# Editing a nanobody against a Dojkabacteria methyltransferase

The target is methylated-DNA--protein-cysteine methyltransferase from Candidatus Dojkabacteria.

Target sequence: MSTASDAVFRSLRLVPKGRVVTYGQLASASGIKSARAVGRILHNNPNIETNPCHRVVFADGSLSESFAFGGFEAQYELLRSEGVFFSKNKVDLKISGYHFREVDGSPLS

Starting nanobody (VHH), numbered sequentially along the chain: QVQLQESGGGLVQAGGSLRLSCAASGSISPFNMAGWYRQAPGKQREFVAISAAGTEAYAGSVKGRFTISRDNAKNTVYLQMNSLEPEDTAVYYCNVYVTTDEYWGQGTQVTVSA

Computed backbone of the complex, before any changes:
């Protein structure tokens, strides 16, 4: 696994059940410049049990049709079961969004 | 080289119960993700249940009646089906991921008579 992949999965493991982050948030937290590069890394996720890639959504809260572990429906049902709140088939990021923290507890921009 | 063996299907009257099992052979790793799908005649295969990332999720039509569980020591996933309805009649397929490799069972017929 590449150094970029390790960074992405390390950040992803911080996202708790019931919360989601966007590809852009995950890119920022991981020191990766491109949300598309994050998407490619997540698509090759070796283990959803340790790396909860289903908790990553688009900036508008929409889900991926190409989600690696069962597509849109699997991602949707997993997130719903975890308590993620949906409005009009998109995750409500105000209610269910997660914000990474810096070492001192400040939000990571 | 993982092979899946489904069992537990059959004919049952409406309101009855069945327990499906899907056991993997040729693999010593626990399932990364395990799930059940079904296909009724003339319809597309549809999602029934999954177990992944410490979570279980269900299609709306089976929620509250079906329970997915798994025994990682035996590399087996189960589907307990209660309060069966004729509309549950289908071939049921288990689907598992071992690391990134996807595997499907051959299917087991479930028939629910009125």
């Amino acid at each position: 696994m590449s150094t970029a992949s390790d960074a992405v999965f390390r950040s992803l493991r911080l996202v708790p059940k019931g919360r989601v982050v966007t590809y852009g948030q995950l890119a920022s937290a991981s020191g990766i410049k491109s949300a598309r590069a994050v998407g490619r890394i997540l698509h090759n996720n070796p283990n959803i049990e340790t790396n909860p890639c289903h908790r990553v959504v688009f900036a508008d809260g929409s889900l991926s049709e190409s989600f690696a572990f069962g597509g849109f429906e699997a991602q949707y049902e997993l997130l719903r079961s975890e308590g993620v709140f949906f409005s009009k088939n998109k995750v409500d990021l105000k209610i269910s969004g997660y914000h990474f923290r810096e070492v001192d507890g400040s939000p990571l921009s | 080289q993982v092979q899946l063996q489904e069992s537990g299907g059959g004919l049952v009257q409406a309101g009855g119960s069945l327990r499906l099992s899907c056991a993997a052979s040729g693999s010593i790793s626990p399932f990364n993700m395990a799930g059940w799908y079904r296909q009724a005649p003339g319809k597309q295969r549809e999602f029934v249940a999954i177990s992944a990332a410490g979570t279980e999720a269900y299609a709306g039509s089976v929620k509250g009646r079906f329970t997915i569980s798994r025994d990682n020591a035996k590399n087996t996933v189960y589907l307990q089906m209660n309060s069966l309805e004729p509309e549950d009649t289908a071939v049921y397929y288990c689907n598992v991921y071992v690391t990134t490799d996807e595997y499907w069972g051959q299917g087991t017929q479930v028939t629910v008579s009125a």

Every structure and binding outcome here is a computational prediction, and none comes from an assay.

## CDR2 and the flanking loops

The first candidate makes two edits in the binder's CDR2, A52L and G54D. A note on this pair: it improves predicted affinity for the target. The old alanine rests against target I48 and L78, and the longer leucine keeps both while also reaching E49. At binder position 54, glycine's backbone hydrogen bonds to target K17 and E49 give way to a salt bridge between the aspartate and K17.

Fuller hydrophobic packing and a matched charge plausibly outweigh the hydrogen bonds lost here and nearby, though this comparison cannot divide the credit. Both edits are kept, and this design becomes the current lead.

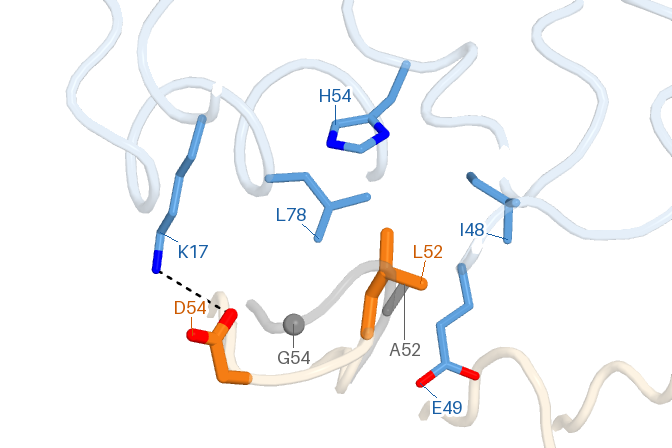
A52L and G54D beside target K17, I48, E49, H54 and L78, with old side chains in gray, new ones in orange and target residues in blue. Only one of the repeated predictions is pictured each time, with dashes for its possible hydrogen bonds; only those that persist from model to model count as bonds in the text.

Next is N32S in CDR1. Think of it as a neutral edit for predicted binding. The asparagine both touches target N47 and hydrogen-bonds to it, while serine keeps only the touch. That bond may be worth little, or a salt bridge appearing between binder R70 and target E49 may make up for it. The current lead stands.

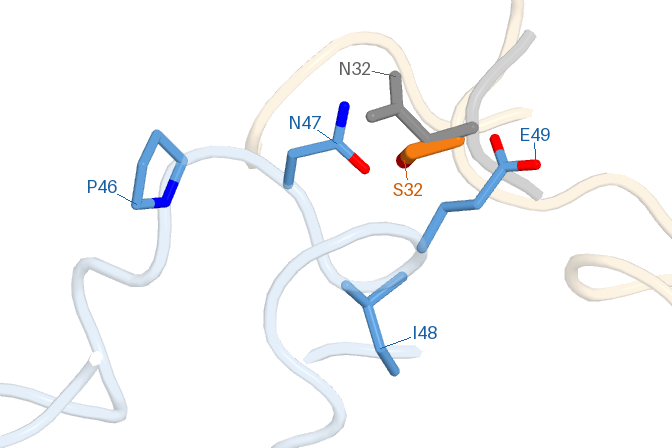
N32S next to target P46, N47, I48 and E49.

With I50M in CDR2 and T100S in CDR3 in place, the target is predicted to be engaged about as well as by the current lead. Methionine retains isoleucine's contact with target L78 and adds A74 on the same helix. Serine stays against target P46, as threonine does, and picks up a hydrogen bond between the two backbones. Meanwhile, binder A53 loses contact with target E49. The added contacts bring no net benefit, and neither edit is kept.

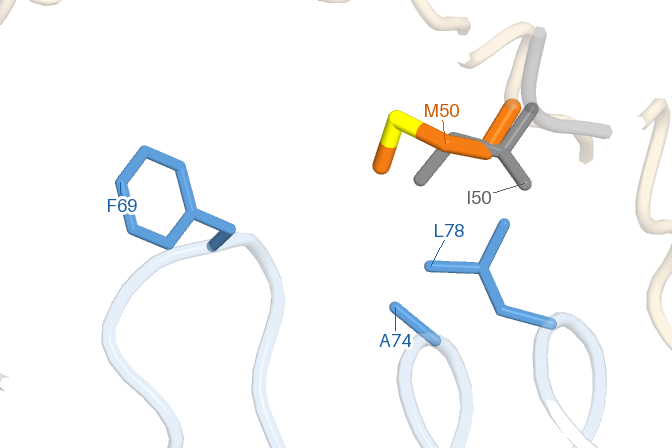
I50M with target F69, A74 and L78.

The following candidate pairs F31V in CDR1 with L52W in CDR2. Note that together they greatly weaken predicted affinity. In the current lead, binder F31 only grazes target E49, whereas L52 nestles among target I48, E49 and L78. The variant cannot be placed on the target with confidence, so there are no new contacts to read. Tryptophan may be too bulky for the leucine's space, but F31V could also contribute. Both are dropped.

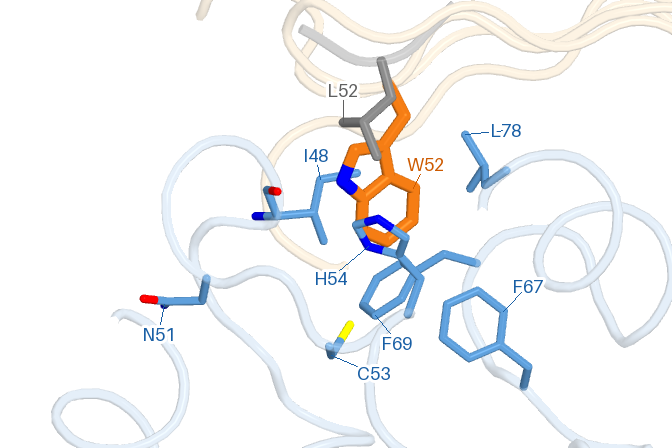
L52W among target residues including I48, H54, F69 and L78.

Now take F31K in CDR1 with A57R in CDR2. Think of these as a major downgrade to modelled binding. Binder A57 lies against target E77 and L78, where a methyl group needs little room. Arginine might look like a partner for the glutamate, but its length could crowd the helix. With no reliable bound structure, and a lysine replacing the peripheral F31 at the same time, that remains a guess. The current lead is unchanged.

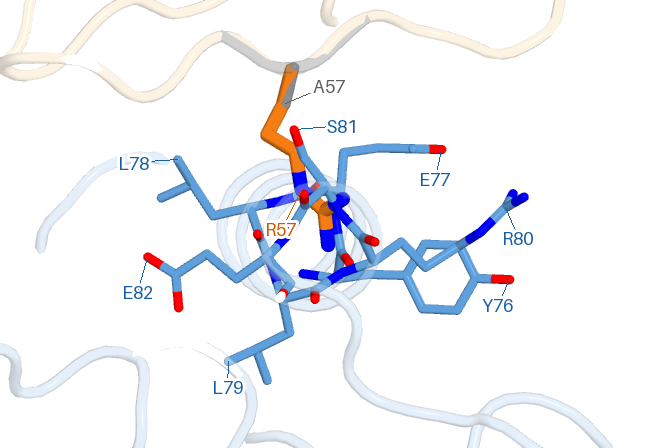
A57R, overlaid on the current lead's pose, beside target residues Y76 through E82.

With the CDR2 edits A53F and T55M in place, the target is expected to be engaged far less well than by the current lead. Binder A53 sits against target E49, and T55 brushes target K17, L78, S81 and E82. The variant yields no trustworthy binding geometry. One reading is that two larger, greasy side chains suit this mostly polar patch poorly, although either could be responsible. Neither is carried forward.

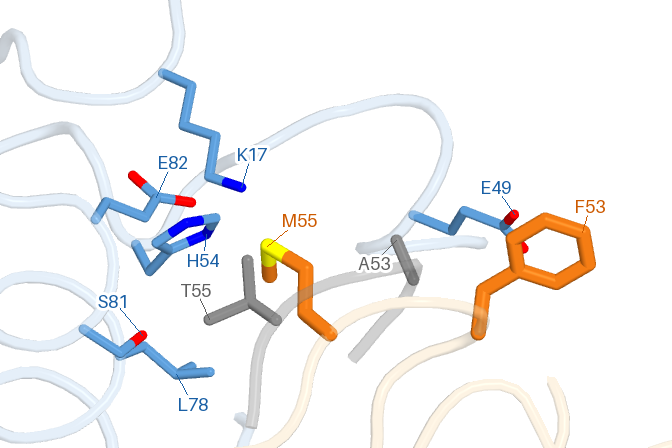
T55M and A53F with target K17, E49, H54, L78, S81 and E82.

Another CDR2 candidate combines A53H and E56N. The note on these two: they weaken predicted affinity. Histidine keeps alanine's contact with target E49 and adds a hydrogen bond to it. At binder position 56, however, a backbone hydrogen bond to target S81 fades to a glancing contact. The cost could come from that loss, from removing a negative charge, or from extra bulk at position 53. The pair is set aside.

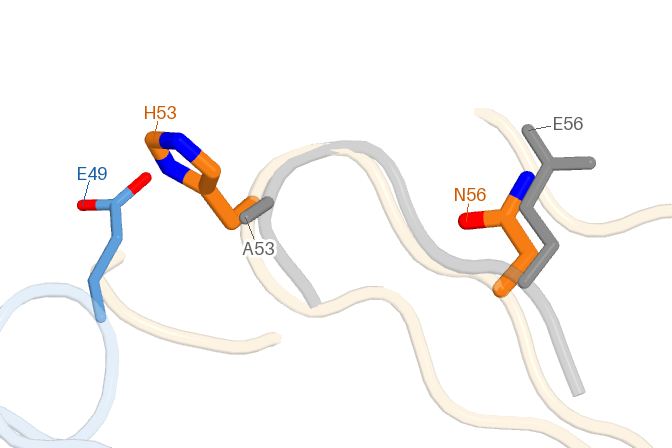
A53H and E56N shown with target E49.

## The CDR3 tip and the CDR2 turn

T100K changes a single residue in CDR3. Think of it as a large upgrade to predicted binding. The threonine leans on target P46, while the lysine forms a hydrogen bond to target N44. Across the interface, binder T55 gains a hydrogen bond to target E82, and binder A57 leaves target L78.

A long, flexible side chain can reach polar partners that threonine cannot, and the distant changes suggest that the whole nanobody settles a little differently. The gain belongs to this edit, though not necessarily to any one bond. T100K joins A52L and G54D in the current lead.

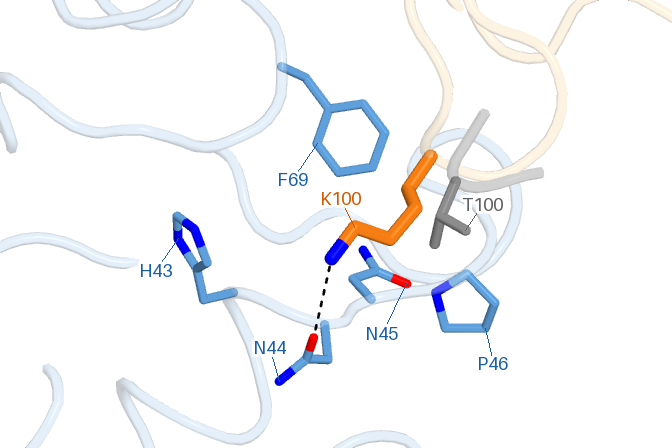
T100K near target H43, N44, N45, P46 and F69.

With L52I and D54V in place in CDR2, the modelled engagement is far worse than for the current lead. Binder L52 fits against target I48, E49 and L78, and D54 holds target K17 through a salt bridge and a backbone hydrogen bond. No dependable pose emerges for the variant. Valine cannot form the salt bridge, and both new side chains branch next to the backbone, which may sit badly in a turn. Both edits are discarded.

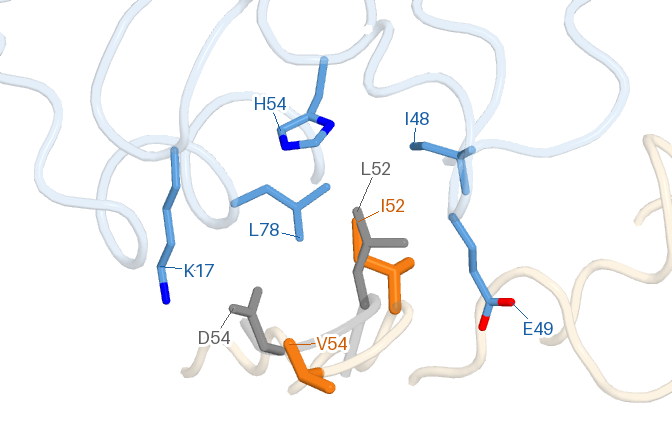
L52I and D54V beside target K17, I48, E49, H54 and L78.

Still in CDR2, A53L comes with Y58R. Note that this pair sharply weakens predicted affinity. Leucine makes fuller contact with target E49 than alanine does. The tyrosine's backbone hydrogen bond to target R80 disappears, however, and the arginine only skims target E77 and R80. Binder T55 also loses its hold on target E82, and binder N32 its packing against target N47.

A positive charge near R80 may be unwelcome, or the larger residue at binder position 53 may displace the loop. The current lead stays.

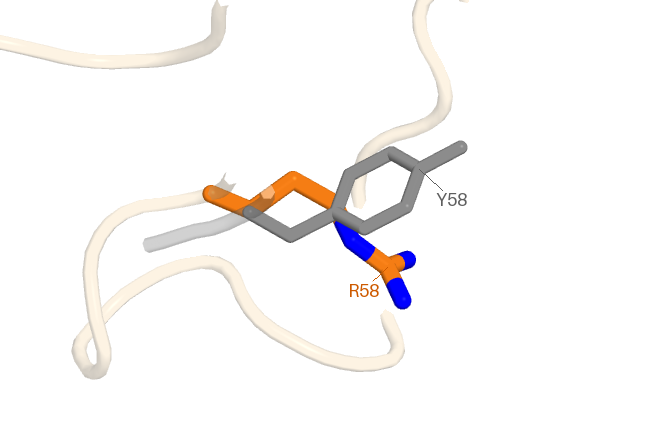
Y58R on the binder, with no target residue near enough to be drawn.

N32S returns in CDR1, this time with T99L in CDR3. Think of the combination as an upgrade to computed binding. Serine gives up asparagine's hydrogen bond to target N47 and lies only loosely beside N47, I48 and E49. Leucine, like the threonine it replaces, hardly meets target P46 and F69, and adds just a faint contact with N47.

These contacts do not explain the gain. N32S alone is neutral on an earlier lead, which hints at T99L, but the leucine is not tested separately. Both edits enter the current lead.

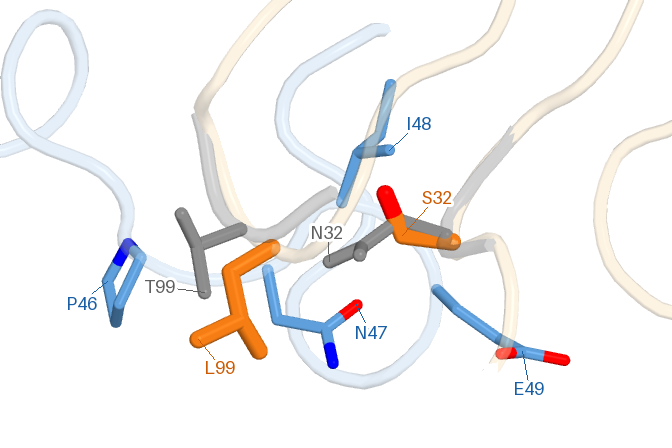
N32S and T99L with target P46, N47, I48 and E49.

## Around target F69, K17 and E49

With F31S in CDR1 and Y97N in CDR3 in place, the target is predicted to be engaged much more poorly than by the current lead. Binder Y97 rests against target F69 and hydrogen-bonds to the backbone of G70, while binder F31 scarcely reaches target E49. The variant has no convincing placement. Losing the ring against F69 seems the likelier cause, since asparagine offers little hydrophobic surface, but two aromatic residues are removed at once. Neither edit is retained.

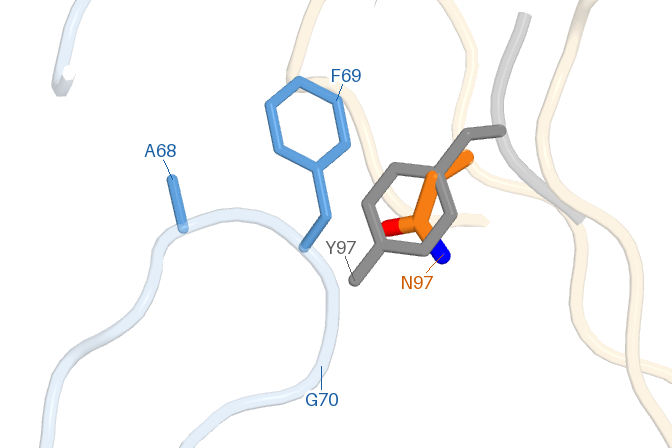
Y97N, superimposed on the current lead's pose, with target A68, F69 and G70.

D54G puts the starting glycine back into CDR2. A note on this reversal: it strongly weakens predicted affinity. The salt bridge and backbone hydrogen bond to target K17 both go, leaving only a marginal contact. Binder T55 picks up a hydrogen bond to K17 and some packing shifts along the target helix, but binder Y97 loses its bond to target G70 and binder K100 its contact with target F69.

As a lone edit, this shows that the aspartate matters in the model, probably because its charge pairing helps position the rest of the interface. D54 stays.

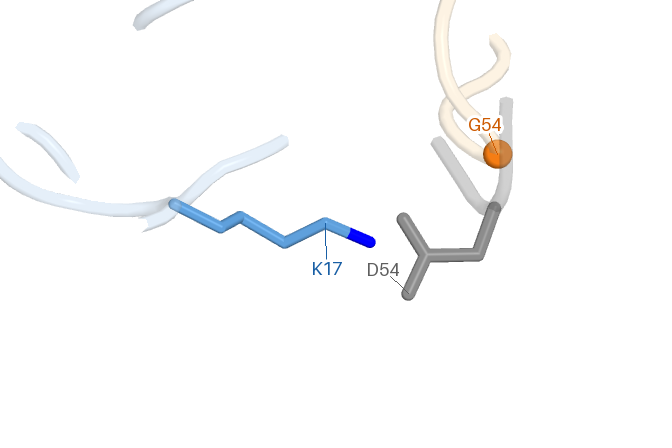
D54G next to target K17.

Next come T55N and A57Y, both in CDR2. Think of them as a steep downgrade to expected binding. The threonine hydrogen-bonds to target E82, whereas asparagine turns to target K17. Tyrosine trades alanine's contact with target E77 for L78, S81 and E82, including a hydrogen bond to E82.

Those gains come with losses: binder D54 no longer forms its salt bridge with target K17, binder I50 leaves target A74, and binder L52 leaves target H54. The new contacts appear to displace more valuable ones, and the pair is dropped.

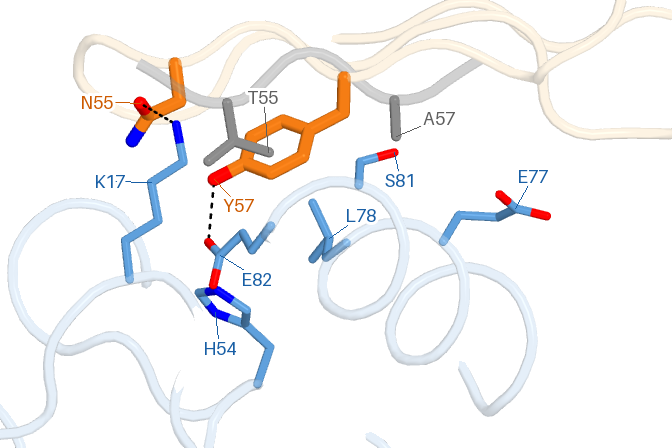
A57Y and T55N with target K17, H54, E77, L78, S81 and E82.

With L52Q alone in place in CDR2, predicted engagement falls far below that of the current lead. The leucine is surrounded by target I48, E49, H54 and L78, and the glutamine variant finds no reliable bound arrangement. Glutamine is roughly similar in size, so the likely trouble is a polar amide in a partly hydrophobic site, where it may shed water without finding hydrogen-bond partners. L52 stays.

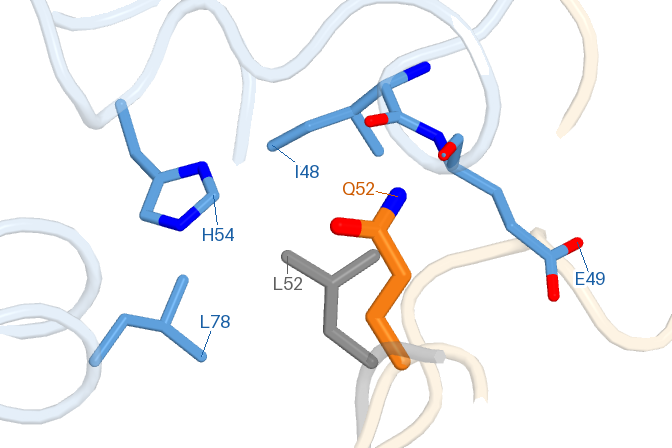
L52Q, laid onto the current lead's pose, among target I48, E49, H54 and L78.

F31M is a single edit in CDR1. Note that it leaves predicted affinity about as it is. Phenylalanine and methionine both make only passing contact with target E49, so the ring appears dispensable. This does not establish that the valine, lysine or serine tried here is harmless, since methionine is still large and hydrophobic. The current lead keeps F31.

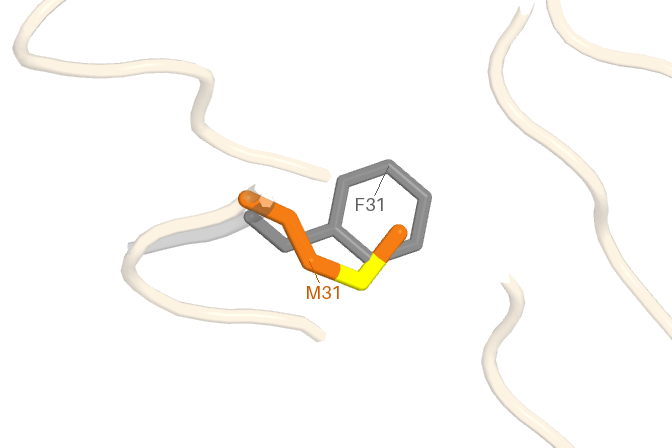
F31M on the binder, with no target residue close enough to appear.

## The interface as a whole

The best design overall carries N32S, A52L, G54D, T99L and T100K. It is predicted to bind far better than the starting nanobody, and its interface is modelled with confidence.

Final sequence: QVQLQESGGGLVQAGGSLRLSCAASGSISPFSMAGWYRQAPGKQREFVAISLADTEAYAGSVKGRFTISRDNAKNTVYLQMNSLEPEDTAVYYCNVYVLKDEYWGQGTQVTVSA

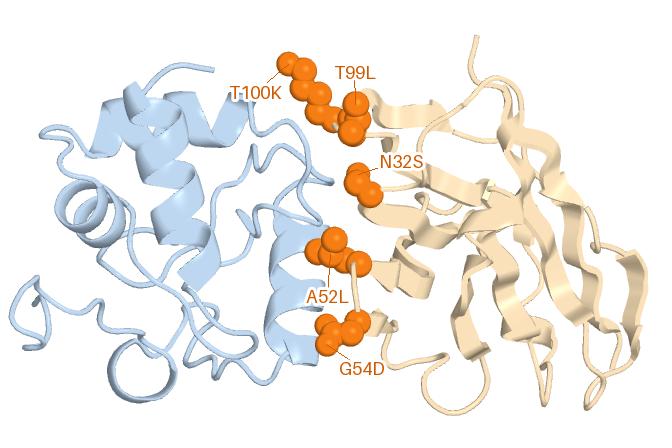
The final complex, with the target in pale blue, the binder in pale orange and the side chains that differ from the start as orange spheres.

The predictions favor a CDR2 that combines hydrophobic fit with a matched charge: leucine at binder position 52 against target I48, E49, H54 and L78, and aspartate at position 54 opposite target K17. In CDR3 they favor lysine at position 100. In the final model it lies against target P46 and F69 and shares a backbone hydrogen bond with P46, so its benefit may not depend on the earlier bond to N44. Binder S32 and L99 are favored as a pair, without a clear structural reason.

Several unchanged residues support these. Binder M33 and Y97 offer hydrophobic and aromatic surface to target F69. Binder F47, I50 and the small A57 line the target helix from E73 to L78, binder T55 hydrogen-bonds to target E82, and binder R70 pairs with target E49.

The clearest things to avoid are glutamine at binder position 52 and a return to glycine at 54. Evidence from paired edits also argues against tryptophan or isoleucine at 52, larger side chains at 53 and 57, and replacing T55, E56, Y58 or Y97. On this surface, the predictions favor preserving the leucine's fit and the K17 salt bridge over adding bulk to CDR2 for extra contacts.